The target was the chaperone modulatory protein CbpM from an unclassified Methylobacterium, possibly a single domain of it: MASVPFTMKIDIPLRDTARAARLGEQWLSSLSNRGLDSEDRRFFLSPRELEILEFVLDDVAKRAEALVALLDAEADEVIEDLNRTMQEGRP

The starting design was a 90-residue minibinder: MSLREAAKEILASLKKSPKFGPDLLEKIRKLFKAAVDMALDRYIRAIKKLIDKFFPNKKKKKDDDDDDDDRLRDLRRALRNFRDMIKRIL

Co-folded model of the target and the binder:
Amino acid sequence: MASVPFTMKIDIPLRDTARAARLGEQWLSSLSNRGLDSEDRRFFLSPRELEILEFVLDDVAKRAEALVALLDAEADEVIEDLNRTMQEGRP
Amino acid sequence: MSLREAAKEILASLKKSPKFGPDLLEKIRKLFKAAVDMALDRYIRAIKKLIDKFFPNKKKKKDDDDDDDDRLRDLRRALRNFRDMIKRIL
Repeated sequence: MASVPFTMKIDIPLRDTARAARLGEQWLSSLSNRGLDSEDRRFFLSPRELEILEFVLDDVAKRAEALVALLDAEADEVIEDLNRTMQEGRP
Repeated sequence: MSLREAAKEILASLKKSPKFGPDLLEKIRKLFKAAVDMALDRYIRAIKKLIDKFFPNKKKKKDDDDDDDDRLRDLRRALRNFRDMIKRIL
């Protein structure tokens, strides 16, 4: 029995995607203060910073694409349950 | 192009030249924004699809006489609350 509402299945993945993107932007902002005094406005990332950036980029992209697939699948499931209920709800 | 492909292109660029600058920063900010926008856009479309299925009689205008679907009412409330929550996150 799929009694879990559609929005409850989507709530956590959606929040996680938005939070991951916001944390990534915040972390990126901490880097943007560097290079402002340099002539070309560039700076090198440390190996640790590059590793963090690789993780954040991949994590945000994976979460967003997985969420889209989850939304499609779960919306279809709710529609199927509604169709089944309408077949059974005749007085 | 998928978001994962865009992320891989950014990472490939960094592997060739690990110099971080304003143009690469802007590309990454656009990717984060696109990820959030894609999720929100798909969620809104899913909600509209469900609302159309829950309100087939809205086009009939039965004078708001549908008083027997507690499940539909609860899901409607949950969708509304979820929309409000997304606005706080985004």

Structures and binding outcomes alike came from computation, and nothing was measured.

The site was a mostly helical, hydrophobic surface bordered by charged residues. Binder helix 1 lay along target E54, L57 and E65, and the following loop made backbone hydrogen bonds with target F43 and L45. Binder helix 2 ran from target L28 past V60 and L71 to L82, while helix 3 met target F6, L14 and A18. Each variant carried binder substitutions and was compared with the reference, the best design up to that point.

## Variant 1: M1S, L25K

The predicted interaction between the target and the M1S/L25K variant benefited greatly, making it the reference. Binder position 1 had no stable contact before or after, and K25 in helix 2 lay against target L28 as the leucine had. Elsewhere, binder F54 reached target V78 and binder L3 stopped packing against target E65. These small changes did not explain the gain, and neither substitution was tested alone.

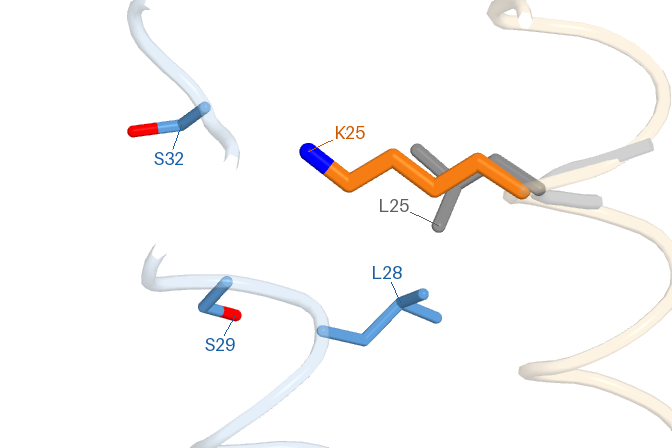
L25K beside target L28, S29 and S32, with the old side chain gray, the new one orange and target residues blue. The close-ups each come from a single predicted structure, whose polar contacts are dashed; the description keeps to bonds found in a majority of the models.

## Variant 2: N57R

The takeaway for N57R was that predicted binding held steady, so the reference stayed. Neither side chain at this binder loop position engaged the target, which probably left the added charge without a partner.

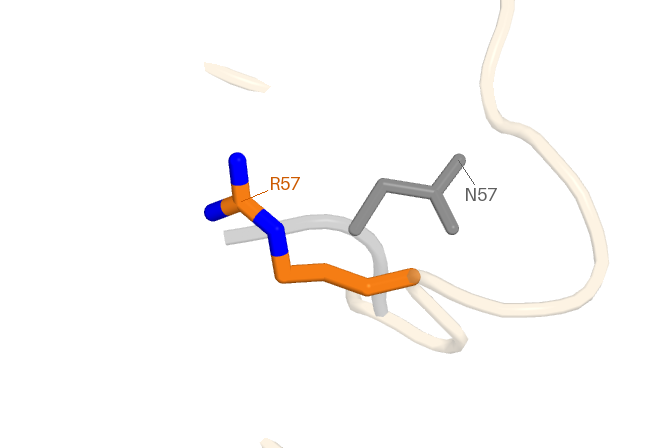
N57R, with no target residue near enough to draw.

## Variant 3: P18A, Y43R

Introduced together, P18A and Y43R were a large setback for modelled binding and were dropped. Binder P18 had rested on target F44 and made a backbone hydrogen bond with target L45, whereas alanine only grazed that loop. In helix 2, binder Y43 had contacted target F6, I10, L14 and L71, but arginine found no hold on this hydrophobic patch. The pose also shifted, and either substitution could have been responsible.

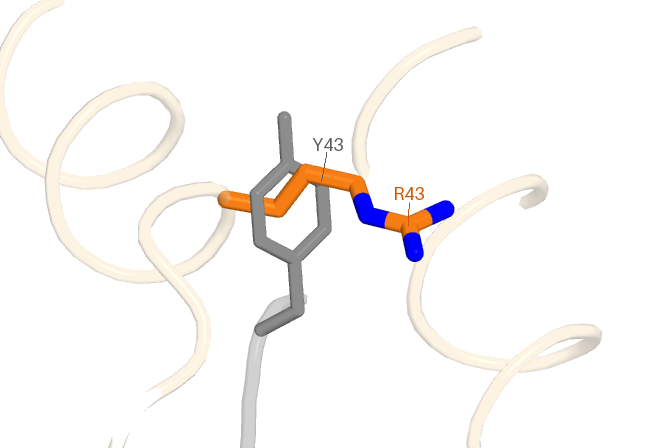
Y43R, with the old binder overlaid on the new pose and no target residue near enough to draw.

## Variant 4: I10V, F32M

The computed interaction of the I10V/F32M variant lost strength against the reference, which was retained. In helix 1, the shorter binder V10 hardly reached target L57. In helix 2, binder M32 kept target G24, E25 and V60 and added A21, but lost V56 and L57. Both substitutions thus thinned the packing around target L57, a plausible cause.

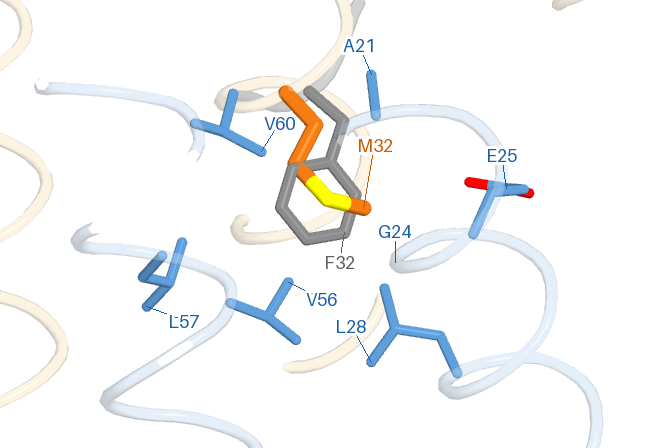
F32M among target A21, G24, E25, L28, V56, L57 and V60.

## Variant 5: F54T, M85I

For F54T with M85I, predicted binding was lower, and neither was kept. Binder F54 in helix 2 had covered target V78 and L82, while the small, polar threonine only brushed L82. In helix 3, binder I85 lost the methionine's contact with target L14. Both positions may need hydrophobic reach, though their effects were not separated.

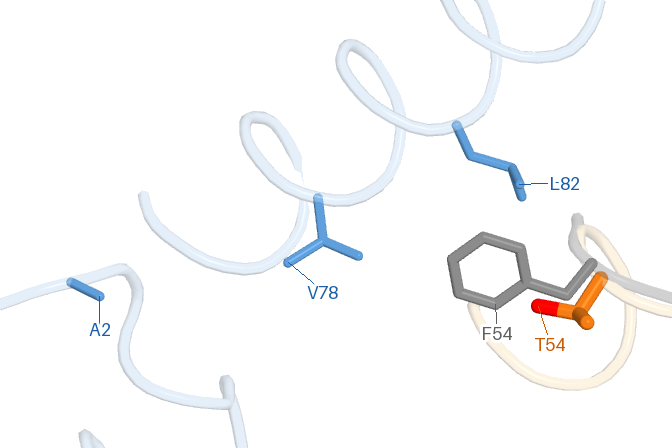
F54T near target A2, V78 and L82.

## Variant 6: A46V

The modelled interaction between the target and the A46V variant benefited, and it became the reference. Binder A46 in helix 2 had only skimmed target F6, L71 and A75, whereas valine packed against F6. Its extra methyl groups probably filled spare hydrophobic space, outweighing the loss of a salt bridge between binder K49 and target D76.

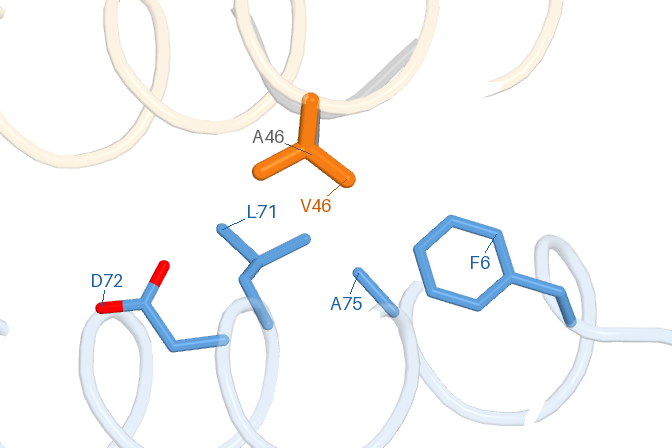
A46V with target F6, L71, D72 and A75.

## Variant 7: P18L, L50F

The takeaway for P18L with L50F was that predicted binding deteriorated, so both were discarded. Binder L18 still touched target F44 but lacked the backbone hydrogen bond to target L45. In helix 2, binder F50 met target F6, A75, V78 and I79 just as leucine had, although binder I47 lost target F6. The missing bond or crowding by the larger ring could have contributed.

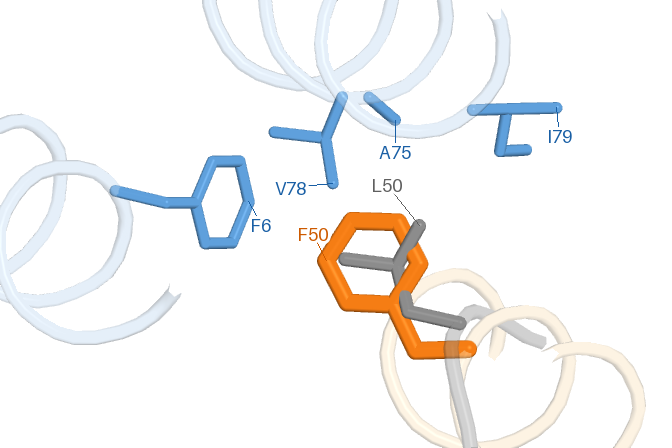
L50F with target F6, A75, V78 and I79.

## Variant 8: D68N

Introduced into this binder, D68N was neutral for computed binding and was not carried forward. This helix 3 position had no lasting target contact in either form, consistent with its charge mattering little.

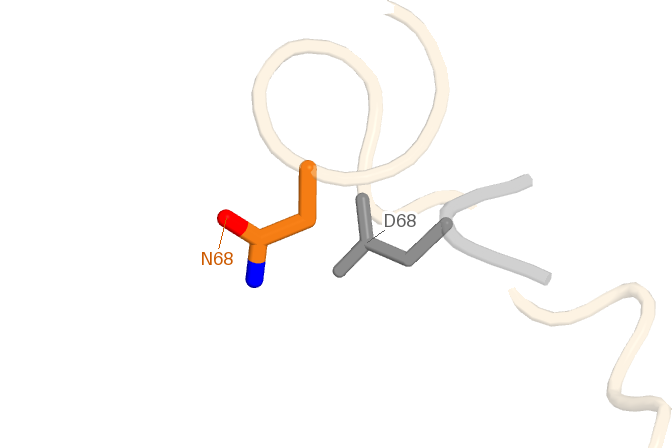
D68N, with the old binder overlaid on the new pose and no target residue within drawing range.

## Variant 9: F20L, Y43D

The predicted interaction of the F20L/Y43D variant lost a great deal of strength, and the reference stood. In the binder loop, L20 kept the backbone hydrogen bond to target F43 and the packing with F43 and L45, but no longer reached target L28 or L31. Binder D43 lost the tyrosine's contacts with target I10 and L71, and the pose shifted. A charge at binder position 43 had again accompanied a large loss, suggesting a mismatch with this nonpolar patch, though neither case isolated it.

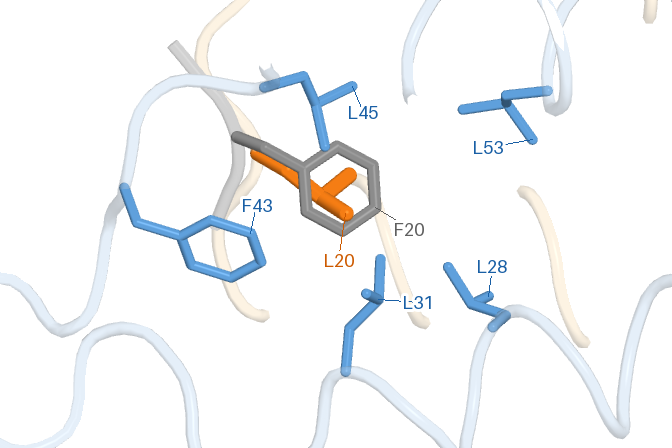
F20L among target L28, L31, F43, L45 and L53.

## Variant 10: R4N, K49N

For R4N with K49N, modelled binding was steady, leaving the reference unchanged. In helix 1, binder N4 kept the backbone hydrogen bond to target E65 and replaced the salt bridge with a side-chain hydrogen bond, which may have compensated. In helix 2, binder N49 gave up the lysine's contact with target I79 at no evident cost.

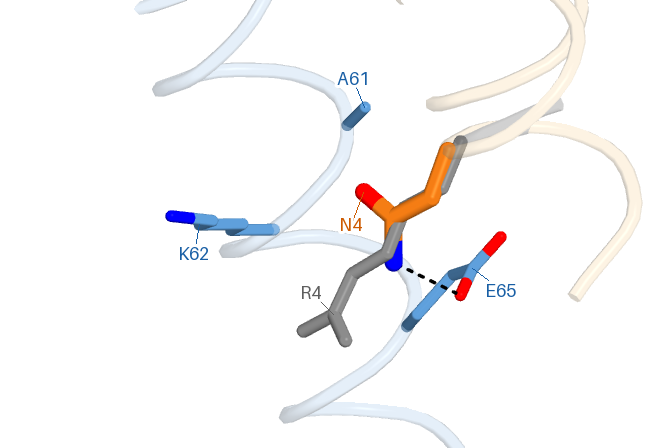
R4N beside target A61, K62 and E65.

## Variant 11: L11K, K60I

The computed interaction between the target and the L11K/K60I variant benefited, and both substitutions entered the reference. Binder L11 in helix 1 had lain against target E54 and L57. Lysine kept E54, left L57 and formed a salt bridge with target D58. Binder loop position 60 had no stable contact either way, while binder K25 gained a hydrogen bond to target S32. Charge pairing along the acidic edge was a likely contributor, but L11K was not tested alone.

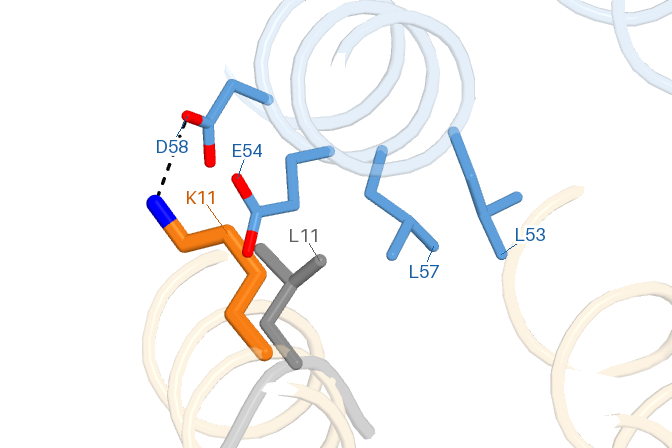
L11K with target L53, E54, L57 and D58.

## Variant 12: R4K, P18F

The takeaway for R4K with P18F was that predicted binding deteriorated sharply, and the pair was dropped. Binder K4 preserved the arginine's interactions with target E65. Binder F18 rested on target F44 but lost the backbone hydrogen bond to target L45, as alanine and leucine had. Proline's rigid ring may hold the loop in shape for that bond, although each replacement came with another substitution.

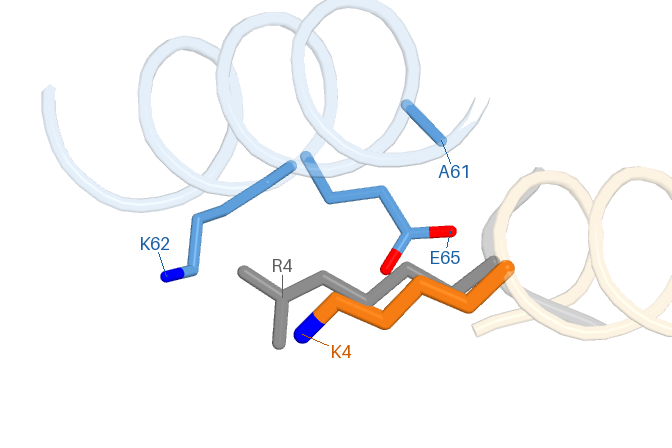
R4K beside target A61, K62 and E65.

## Variant 13: K15R, D74H

Introduced together, K15R and D74H were neutral for modelled binding and were not adopted. Binder R15 in helix 1 maintained the salt bridge to target E54. In helix 3, binder D74 had grazed target M1 and S3, and histidine instead leaned on target V4, with no net benefit for the pair.

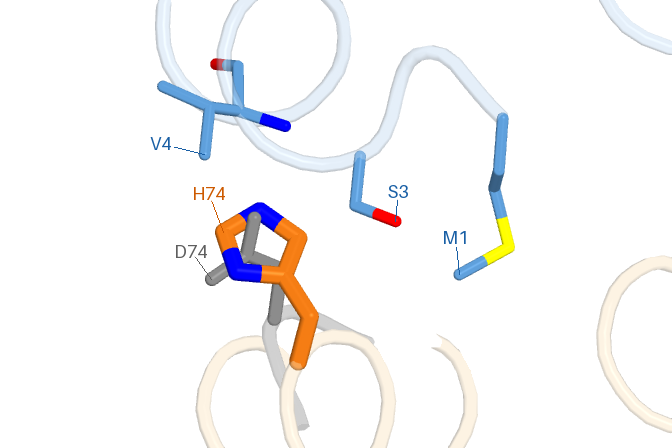
D74H near target M1, S3 and V4.

## Variant 14: L90N

The predicted interaction of the L90N variant kept the strength of the reference, which remained in place. The binder's last residue had no persistent target contact as leucine or asparagine, so there was probably little packing to lose.

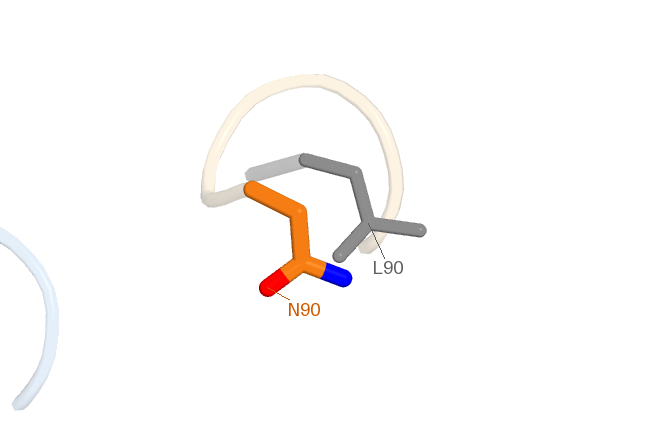
L90N, with no target residue close enough to show.

## Variant 15: F32T

For F32T, computed binding was far lower, and the phenylalanine stayed. Its ring had spanned target G24, E25, V56 and V60, whereas threonine reached only V60. Nearby, binder F20 and K25 lost their packing against target S32. This lone substitution, in line with the earlier methionine variant, suggested that a broad aromatic side chain was needed to bridge these two target helices.

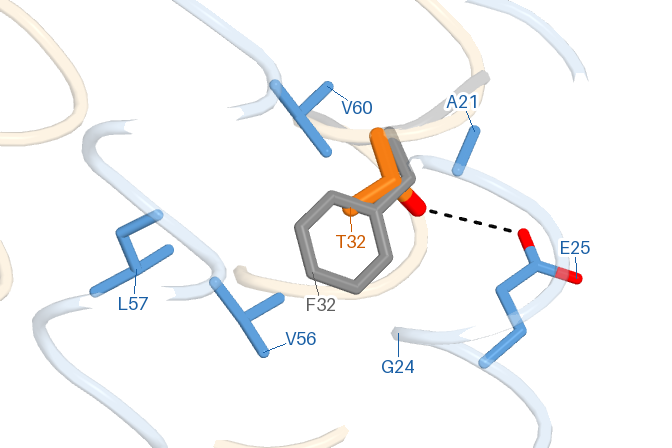
F32T among target A21, G24, E25, V56, L57 and V60.

## Variant 16: D74H

The modelled interaction with the target was unaffected by D74H alone, and the reference was kept. Binder H74 again met target V4 in place of the aspartate's glancing contacts, so touching the target's N-terminal end appeared to add little.

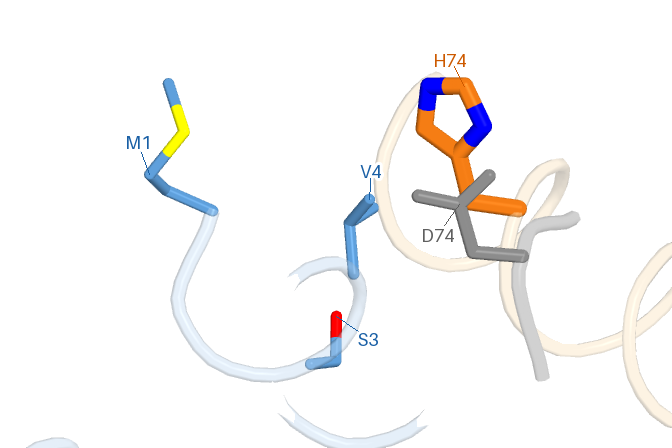
D74H with target M1, S3 and V4.

## Variant 17: K15R

The takeaway for K15R alone was that predicted binding held steady, so the lysine was retained. Both side chains formed the salt bridge with target E54, suggesting that either positive group served.

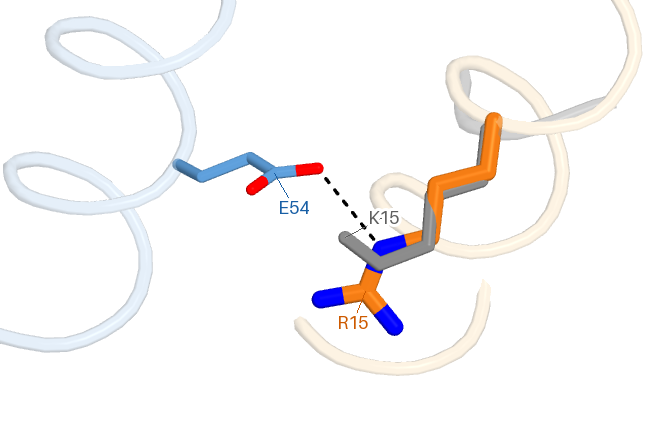
K15R beside target E54.

## Variant 18: L14N, K15P

Introduced into helix 1, L14N and K15P were a major setback for predicted binding and were discarded. Binder N14 lost the leucine's packing against target L50 and L53, and binder P15 lost the salt bridge to target E54. Farther away, binder L3 and R4 lost their backbone hydrogen bonds to target E65. A polar group facing leucines, a proline disturbing the helix, or both may have been the cause.

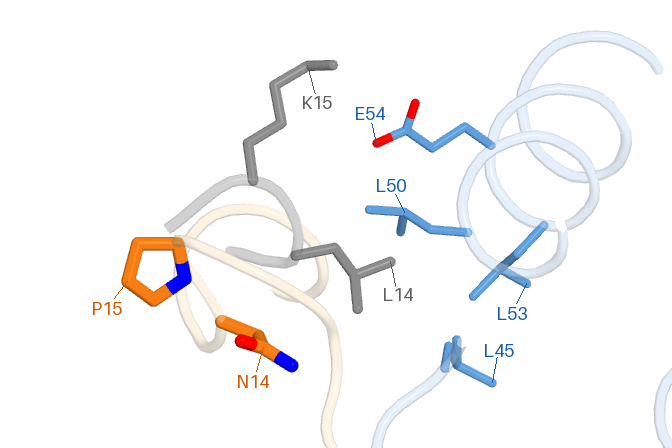
L14N and K15P with target L45, L50, L53 and E54.

## Final design

The best design was variant 11, which carried M1S, L11K, L25K, A46V and K60I: SSLREAAKEIKASLKKSPKFGPDLKEKIRKLFKAAVDMALDRYIRVIKKLIDKFFPNKKIKKDDDDDDDDRLRDLRRALRNFRDMIKRIL

It was predicted to bind far better than the starting design, and its interface was modelled with confidence.

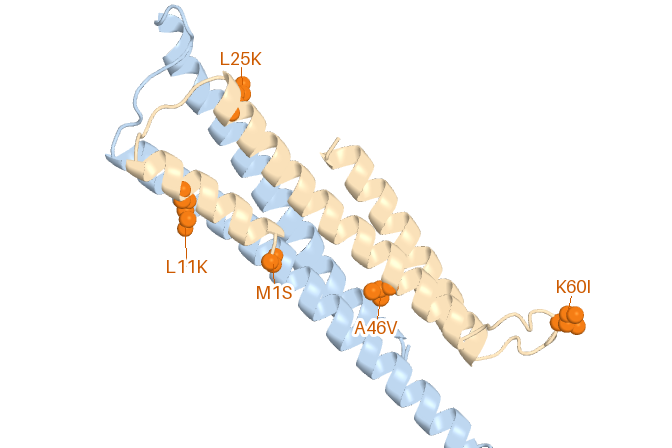
The final complex, with the target pale blue, the binder pale orange and side chains that differ from the start as orange spheres.

## What this target wants from a binder

The predictions favored extended hydrophobic packing. The clearest evidence, from single substitutions, supported an aromatic ring at binder position 32, against target G24, V56 and V60, and valine over alanine at binder position 46, beside target F6. Paired substitutions also pointed to keeping binder I10, L14, F20, Y43, L50, F54 and M85, and to proline at binder position 18 for backbone pairing with the target loop.

Along the acidic edge, the favored design placed binder K11 by target D58, a positive residue at binder position 15 by target E54, and a hydrogen-bond donor at binder position 4 by target E65. Binder S1 and K25 were strongly favored as a pair, for unclear reasons. The substitutions tried at binder positions 57, 68, 74 and 90 made little difference.

The predictions argued against shrinking the hydrophobic anchors or making them polar. With the caution due to paired substitutions, they also argued against replacing binder P18, putting a charge at binder position 43, or introducing proline into helix 1.